# Substitutions in an antibody Fv against the NlpC/P60 domain-containing protein of Priestia koreensis

Target sequence: MSTETLKNLGSPVPVSDMQPGDLVFFDTYKKDGHVGIYAGNGKFLECQGKTGVYIADMSKGYFQRKFNGRVRRI

Starting Fv (heavy chain H: and light chain L:, each numbered sequentially): VH: EVQLQQSGPELVKPGASVKMSCKASGYTFTDDHMHWVKQKPGQGLEWIGYILDDDGIIKYNEKFKGKATLTSDKSSSTAYMELSSLTSEDSAVYYCARSWIMDYWGQGTLVTVSA VL: DIVMTQSPATLSVTPGDRVSLSCRASQSIGDAAHWYRQKSHESPRLLIKYVDELESGIPSRFSGSGSGSDFTLSINSVEPEDVGVYYCQNHQNGRFTFGSGTKLEIK

The predicted pose of the binder on its target:
């Protein structure tokens, strides 16, 4: 899946203005290698392979450490 | 390796403006945030703001809105900060620091505002 | 803004001492705490990112711990080169704040 296409969608948003529905980007296996949909209160929606959509936490732990500050509003 | 080379020291008069530069190498300039940080002599660190060239996003610490202006030039991989209406309170060393968490810092630019 | 409170302000030690520097955030910041050292007349240098991740090239005598709002930088055997001011920093909500610093001195 090409996160390069996703990182150019919509309009850029500073982290301080992040709102539910915004795309949030993470440096996993590569720069901007993982993307999710912010759901508010430090949570975001992600897909894990073909098993479905999950709620993950970006306010601490693994995804906080991988979050790279890029936010896009569709 | 990542390097941030900042412009040299500035001696300026009150009321003037100064523009300093931070030239980046060793990484993809457009993909990472560039922060600016102020340190008055003998004092701590104060975040001014950041620019993300790829997205065109600039975020300022509210304290520095109207004082600092951040710009960048992707063709030269250089970030700039301009300080306006200088006073003695602006005398400080100014650092650039790259990436979201400020993992690499420039050597600093000393600005001295003297009557 | 989240206030980062560092203590002590100054720590005078003998080479070989084990030391701990404290940083407390005014609210929970998860793991978004980082530690920098600034030697005299130098720029700050990242030592530890995200509480406990030692940056490449930093000696293993440095370590970090904590979570939420209470964080500690430890040096298990201080060396003369460790003299400097240590800052903690957070970036919660896309705003970046530094603690006031802890100055580490050799007696």
């Amino acid at each position: 899946m090409s996160t390069e296409t996703l990182k150019n969608l919509g309009s850029p948003v500073p982290v301080s203005d992040m709102q539910p529905g915004d795309l949030v980007f993470f440096d996993t296996y590569k720069k901007d290698g993982h993307v999710g949909i912010y759901a508010g209160n430090g949570k975001f929606l992600e897909c894990q392979g073909k098993t479905g959509v999950y709620i993950a936490d970006m306010s601490k732990g693994y995804f906080q450490r991988k979050f790279n500050g890029r936010v896009r509003r569709i | 390796e990542v390097q941030l080379q900042q412009s040299g020291p500035e001696l300026v008069k009150p009321g003037a403006s100064v523009k300093m530069s931070c030239k980046a190498s060793g990484y993809t300039f457009t993909d990472d945030h560039m922060h600016w940080v102020k340190q008055k002599p003998g004092q701590g660190l104060e975040w001014i703001g950041y620019i993300l060239d790829d997205d065109g996003i600039i975020k300022y610490n509210e304290k520095f809105k109207g004082k600092a202006t951040l710009t960048s030039d992707k063709s030269s991989s250089t970030a700039y900060m301009e300080l306006s209406s200088l006073t003695s309170e602006d005398s400080a060393v100014y650092y650039c620091a790259r990436s979201w968490i400020m993992d690499y810092w420039g050597q600093g630019t000393l600005v001295t505002v003297s009557a | 803004d989240i206030v980062m409170t560092q203590s002590p302000a100054t720590l005078s030690v003998t080479p070989g001492d084990r030391v701990s520097l404290s940083c407390r955030a005014s609210q929970s910041i998860g793991d978004a705490a980082h530690w920098y050292r600034q030697k005299s007349h130098e720029s700050p240098r990242l030592l530890i990112k995200y509480v406990d991740e030692l940056e490449s090239g930093i000696p293993s005598r440095f370590s970090g711990s904590g979570s939420g709002s209470d964080f500690t930088l430890s040096i298990n055997s201080v060396e003369p080169e460790d003299v400097g001011v240590y800052y903690c920093q957070n970036h919660q909500n896309g705003r970046f704040t530094f603690g006031s610093g802890t100055k580490l001195e050799i007696k």

All structures and effects on binding were computed predictions, not measurements.

## Trial 1: valine in place of H:Ile57

With valine here, predicted binding was enhanced over the starting design. In CDR-H2, isoleucine had rested against target Pro12, Val13 and Pro14; valine kept Val13 and Pro14. A smaller hydrophobe apparently sufficed, though the contacts did not explain the gain. This variant became the reference, the design on which subsequent substitutions were made.

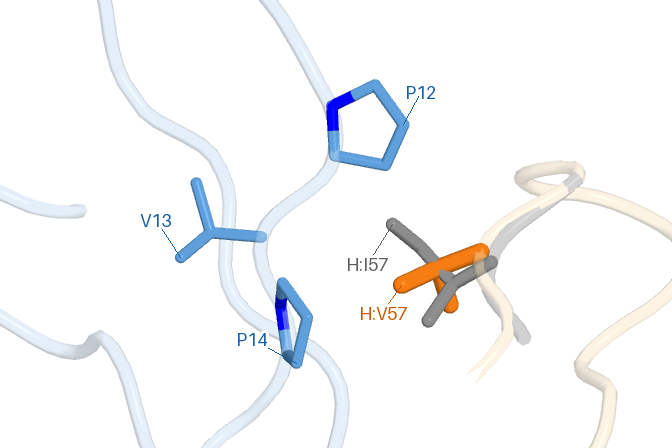
Valine in place of H:Ile57, with the old side chain gray, the new orange and target Pro12, Val13 and Pro14 blue. The close-ups each come from a single predicted structure, whose polar contacts are dashed; some don't hold up in repeat predictions, and the text doesn't count them.

## Trial 2: methionine in place of H:Tyr50, aspartate in place of L:Glu53

Together, these substitutions were predicted to disfavor binding strongly. H:Met50 lost tyrosine's glancing contact with target Pro14 and Val15, and the shorter L:Asp53 lost the salt bridge to target Arg65. The pose shifted, and H:Asp31 lost its backbone hydrogen bond to target Lys31. Neither substitution could be blamed individually, and both were dropped.

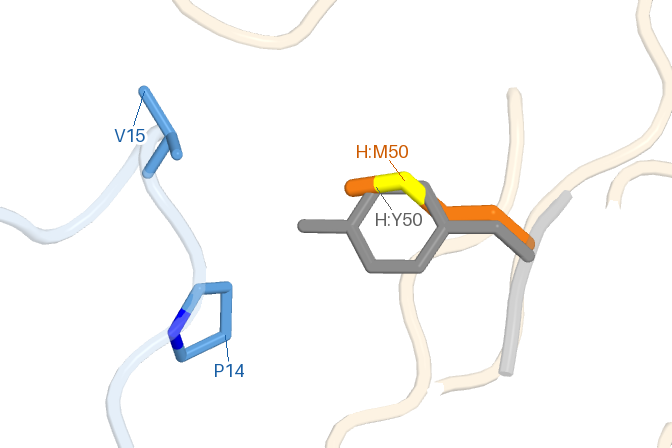
Methionine in place of H:Tyr50, with target Pro14 and Val15.

## Trial 3: asparagine in place of L:Gly30

Against the reference, the computed outcome was negative. Glycine in CDR-L1 had skimmed target Ser59, Lys60 and Gln64. Asparagine hydrogen-bonded to the Ser59 backbone and lay against Lys60, but L:Asp31 lost its hydrogen bond to the target Gly61 backbone. The added side chain may have unsettled the loop. Glycine stayed.

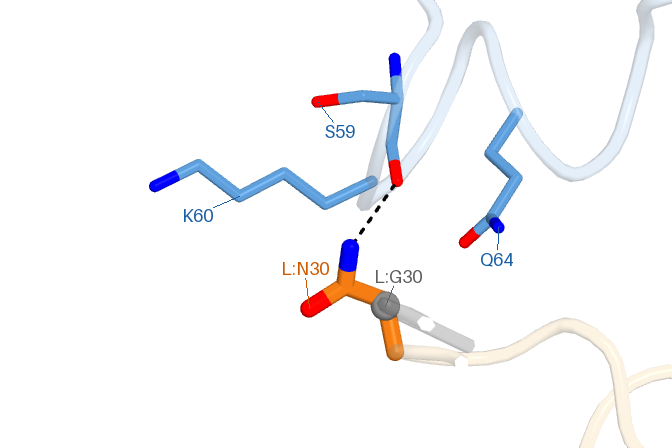
Asparagine in place of L:Gly30, with target Ser59, Lys60 and Gln64.

## Trial 4: arginines in place of H:Asp31 and L:Tyr50

This variant's predicted binding fell far short of the reference, and it was discarded. H:Asp31 had packed against target Lys31 and L:Tyr50 against target Arg65, each with a backbone hydrogen bond. The variant could not be placed reliably, plausibly because both arginines put positive charge beside basic residues.

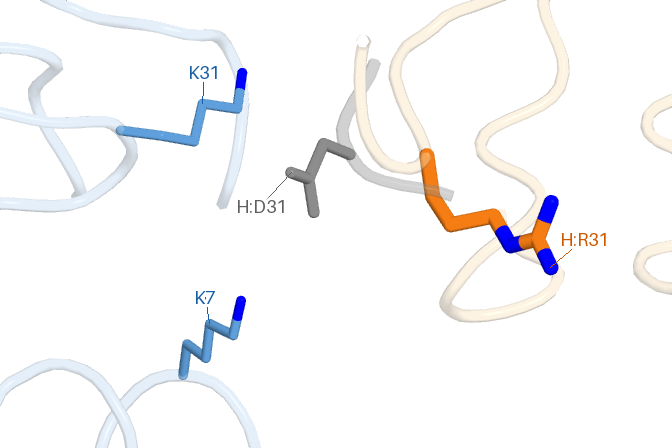
Arginine in place of H:Asp31, overlaid on the reference pose, with target Lys7 and Lys31.

## Trial 5: tyrosine in place of L:Gly30, arginine in place of L:Tyr50

With this pair, predicted binding was greatly diminished, and neither was kept. Again no dependable pose emerged. The recurrence of L:Arg50 suggested repulsion from target Arg65, but it was never tested alone, and tyrosine could have crowded glycine's place near target Ser59 and Lys60.

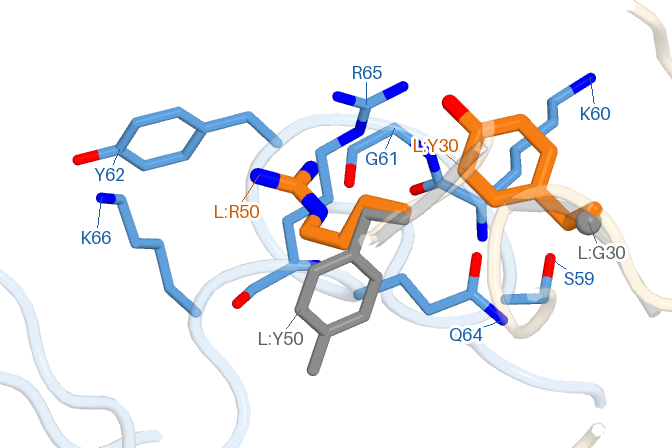
Tyrosine in place of L:Gly30 and arginine in place of L:Tyr50, overlaid on the reference pose, with target Ser59, Lys60, Gln64 and Arg65.

## Trial 6: methionine in place of L:Tyr50

On its own, methionine was predicted to disfavor binding. It preserved the packing and backbone hydrogen bond with target Arg65 and added contact with Gln64, so the contacts did not explain the decline. An aromatic face may suit arginine better than a flexible chain does. Tyrosine remained.

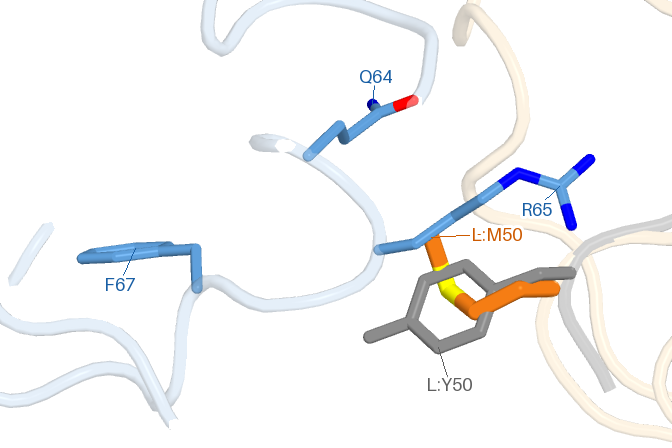
Methionine in place of L:Tyr50, with target Gln64, Arg65 and Phe67.

## Trial 7: threonine in place of L:Ala32, histidine in place of L:Gln92

The computed outcome was flat, leaving the reference unchanged. Threonine packed against target Gln64, which alanine had only grazed, while histidine gave up glutamine's hydrogen bond to it. L:Tyr50 gained a hydrogen bond to the target Arg65 backbone, and L:Asp31 lost its bond to Gly61. Gains and losses may have cancelled.

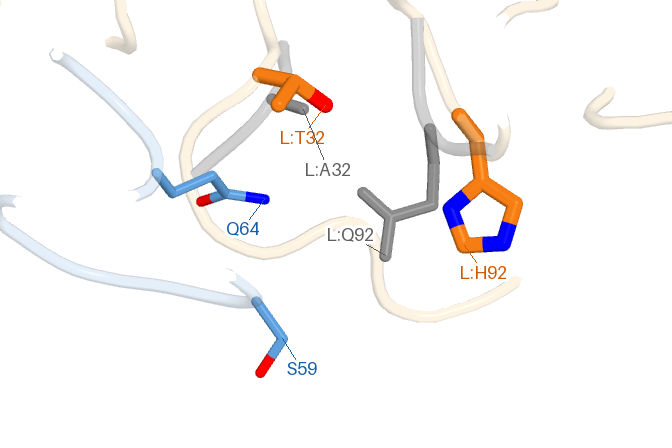
Threonine in place of L:Ala32 and histidine in place of L:Gln92, with target Ser59 and Gln64.

## Trial 8: threonine in place of H:Ile58, glutamate in place of L:Asp31

This variant outperformed the reference in predicted binding and replaced it. Threonine, like isoleucine, only brushed target Pro14. Glutamate retained the backbone hydrogen bond to target Gln64 and the Arg65 salt bridge, while losing the Gly61 bond and Arg65 packing. Its reach may have improved the salt bridge, but neither substitution was isolated.

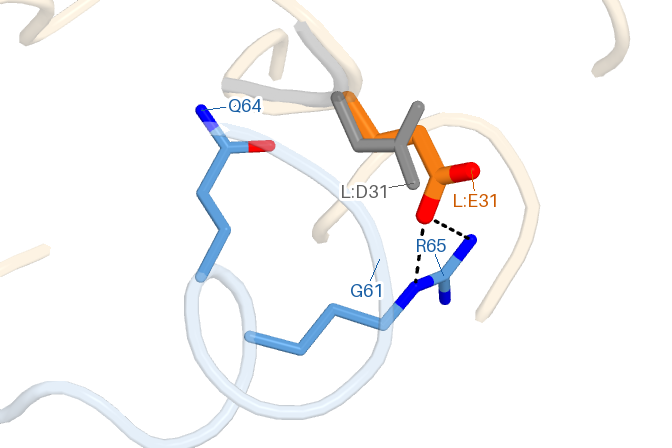
Glutamate in place of L:Asp31, with target Gly61, Gln64 and Arg65.

## Trial 9: phenylalanine in place of H:Tyr50

With phenylalanine, predicted binding dropped sharply, so tyrosine stayed. In the current reference, tyrosine hydrogen-bonded to the target Val15 backbone; phenylalanine made no lasting contact. H:His33 also lost its hydrogen bond to the target Gly69 backbone, although H:Asp55 gained a salt bridge to Arg70. Since only a hydroxyl was removed, that group appeared important.

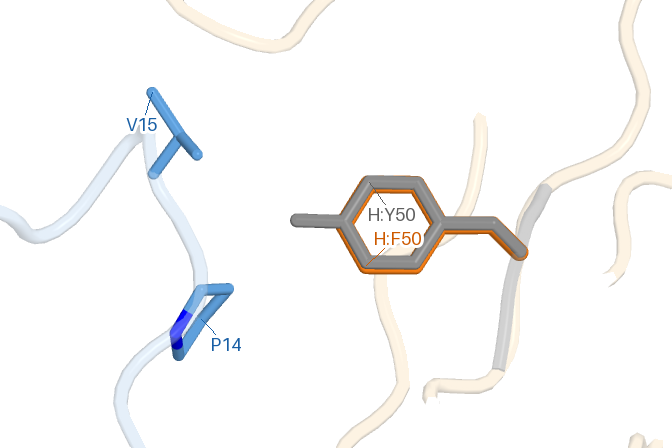
Phenylalanine in place of H:Tyr50, with target Pro14 and Val15.

## Trial 10: tyrosine in place of H:Asp32, valine in place of L:Arg95

Together, these were predicted to favor binding, and both entered the reference. In CDR-H1, tyrosine packed against target Lys31, which aspartate had scarcely reached in the preceding reference. Valine gave up arginine's faint contact with target Ser16, and H:His33 lost its hydrogen bond to target Gly69. A ring against lysine's hydrocarbon stem could explain the gain, though valine may have contributed.

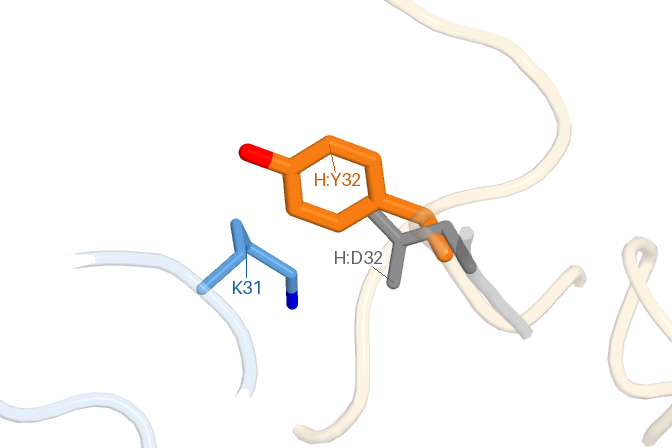
Tyrosine in place of H:Asp32, with target Lys31.

## Trial 11: asparagine in place of H:Ser99

The computed outcome was level with the reference, which stood. Neither side chain at this CDR-H3 position consistently touched the target.

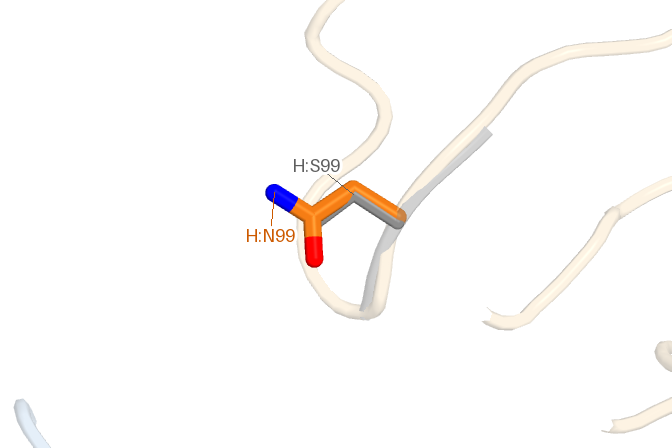
Asparagine in place of H:Ser99, with no target residue nearby.

## Trial 12: leucine in place of H:Met102

The leucine variant paralleled the reference in predicted binding and was not adopted. It exchanged similar hydrophobes, neither engaging the target.

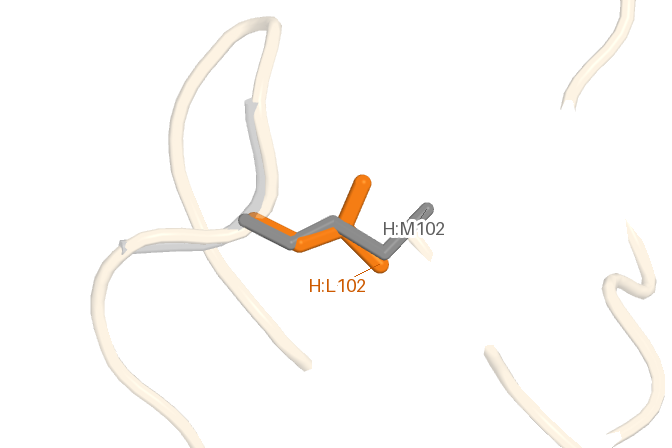
Leucine in place of H:Met102, with no target residue nearby.

## Trial 13: threonine in place of H:Trp100

With threonine, predicted binding was severely diminished. The CDR-H3 tryptophan had spanned target Val15, Asn68 and Gly69, and without it no reliable pose was found. Threonine was probably too small to cover that patch. Tryptophan was retained.

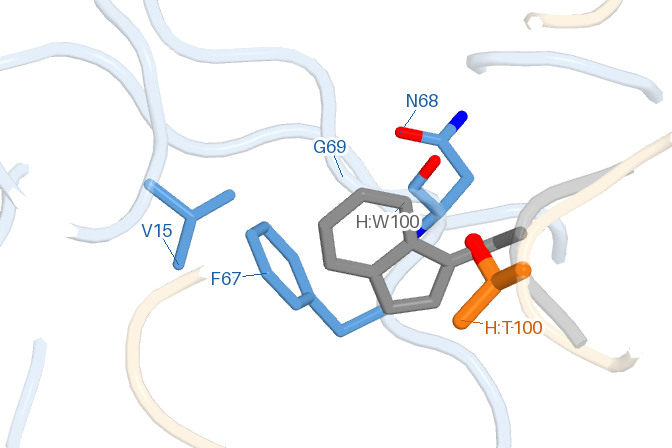
Threonine in place of H:Trp100, overlaid on the reference pose, with target Val15, Phe67, Asn68 and Gly69.

## Trial 14: proline in place of H:Asp53, leucine in place of L:Ala33

This pair was predicted to be binding-neutral and was set aside. Neither position held a target contact before or after. Elsewhere, L:Tyr50 gained a hydrogen bond to the target Arg65 backbone, while H:Leu52 lost its packing against Arg70.

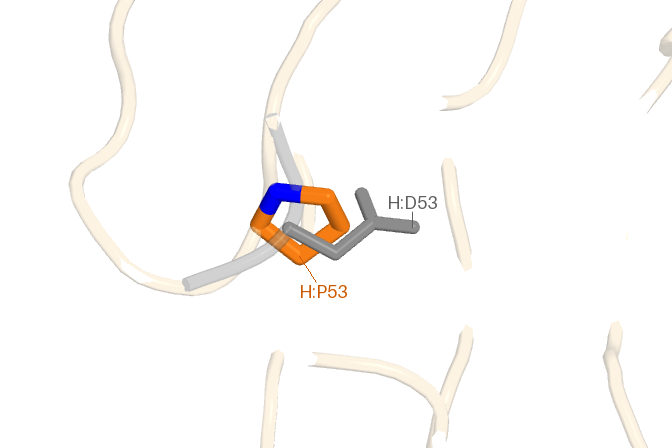
Proline in place of H:Asp53, with no target residue nearby.

## Trial 15: asparagine in place of H:Ser99, leucine in place of L:Ala33

The computed outcome was again flat, and the reference stood. Both positions remained without stable target contacts.

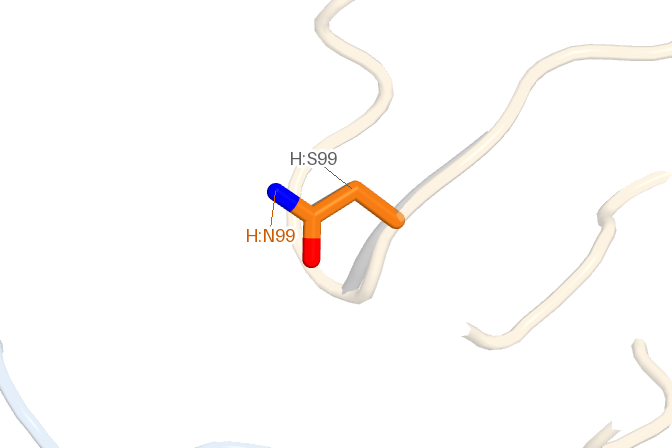
Asparagine in place of H:Ser99, with no target residue nearby.

## Trial 16: tyrosine in place of H:Leu52, valine in place of L:Ile29

This variant underperformed the reference in predicted binding and was dropped. Tyrosine kept leucine's packing against target Arg70 and added a hydrogen bond, while valine preserved the backbone hydrogen bond to target Gln64. The contacts explained neither the decline nor which substitution caused it.

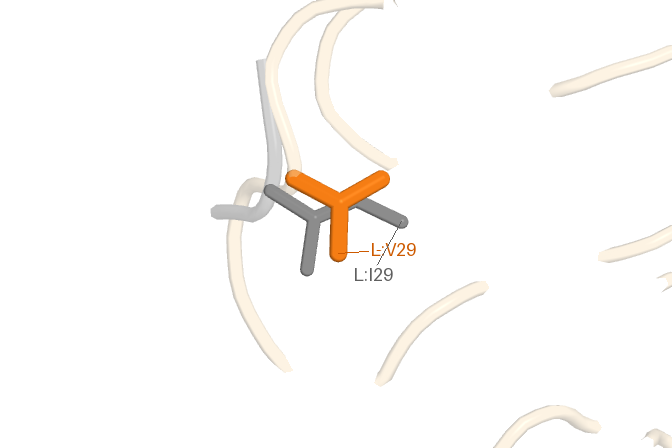
Valine in place of L:Ile29, with no target residue close enough to draw.

## Trial 17: proline in place of H:Asp53

With proline alone, predicted binding was essentially unaffected. Like aspartate, it formed no persistent target contact, and it was not carried forward.

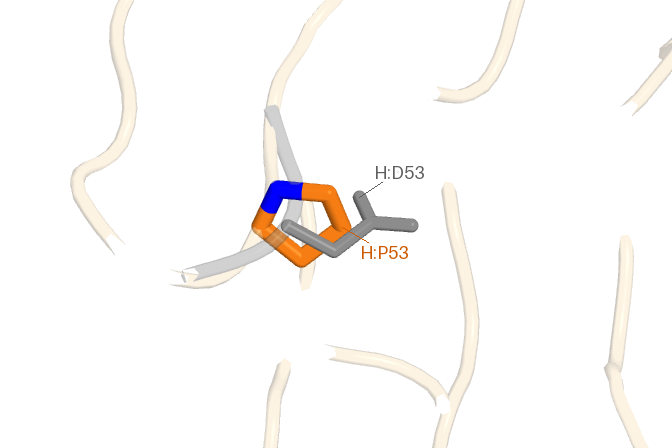
Proline in place of H:Asp53, with no target residue nearby.

## Trial 18: asparagine in place of H:Ser99, alanine in place of L:Val51

Together, these were predicted to be neutral, and neither was kept. Neither position engaged the target before or after, although L:Tyr50 gained packing against target Gln64.

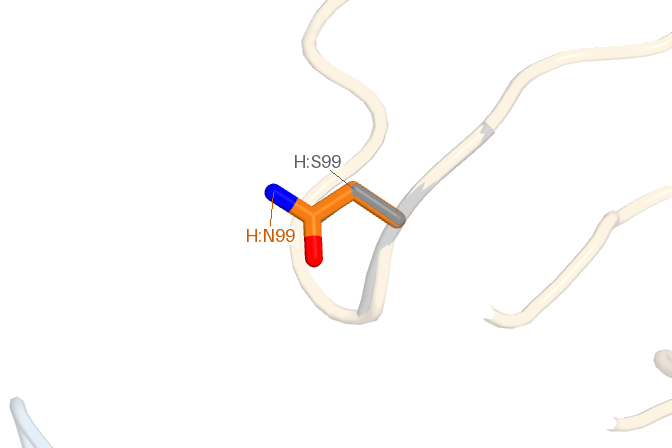
Asparagine in place of H:Ser99, with no target residue nearby.

## The final design

The best design came from trial 10 and carried H:Tyr32, H:Val57, H:Thr58, L:Glu31 and L:Val95. Its predicted binding was far better than that of the starting design, and its interface was modelled with confidence.

Final sequence: VH: EVQLQQSGPELVKPGASVKMSCKASGYTFTDYHMHWVKQKPGQGLEWIGYILDDDGVTKYNEKFKGKATLTSDKSSSTAYMELSSLTSEDSAVYYCARSWIMDYWGQGTLVTVSA VL: DIVMTQSPATLSVTPGDRVSLSCRASQSIGEAAHWYRQKSHESPRLLIKYVDELESGIPSRFSGSGSGSDFTLSINSVEPEDVGVYYCQNHQNGVFTFGSGTKLEIK

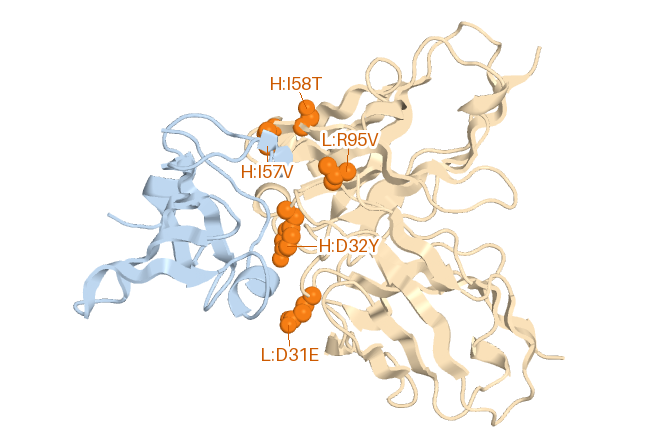
The final complex, with the target pale blue, the binder pale orange and side chains differing from the start as orange spheres.

## What the predictions favored

The predictions favored a large aromatic, H:Trp100, over target Val15, Asn68 and Gly69, and a hydroxyl on H:Tyr50 for the Val15 backbone. They preferred compact H:Val57 along target Pro12 to Pro14 and, less certainly, H:Tyr32 against Lys31.

Basic target residues were met by acids and packing side chains. Arg65 paired with L:Glu31, L:Asp52 and L:Glu53 and lay against L:Tyr50. Arg70 met H:Asp54 and H:Leu52, and Arg72 met H:Asp55. Hydrogen bonds tied target Gln64 to L:Gln92 and the CDR-L1 backbone, and Ser16 to H:Lys59.

The predictions argued against replacing H:Trp100 or either Tyr50, or enlarging L:Gly30. Paired substitutions also cautioned against arginine near target Lys31 or Arg65 and against shortening L:Glu53. Substitutions confined to positions without target contact made little difference, and extra contacts alone did not ensure better predicted binding.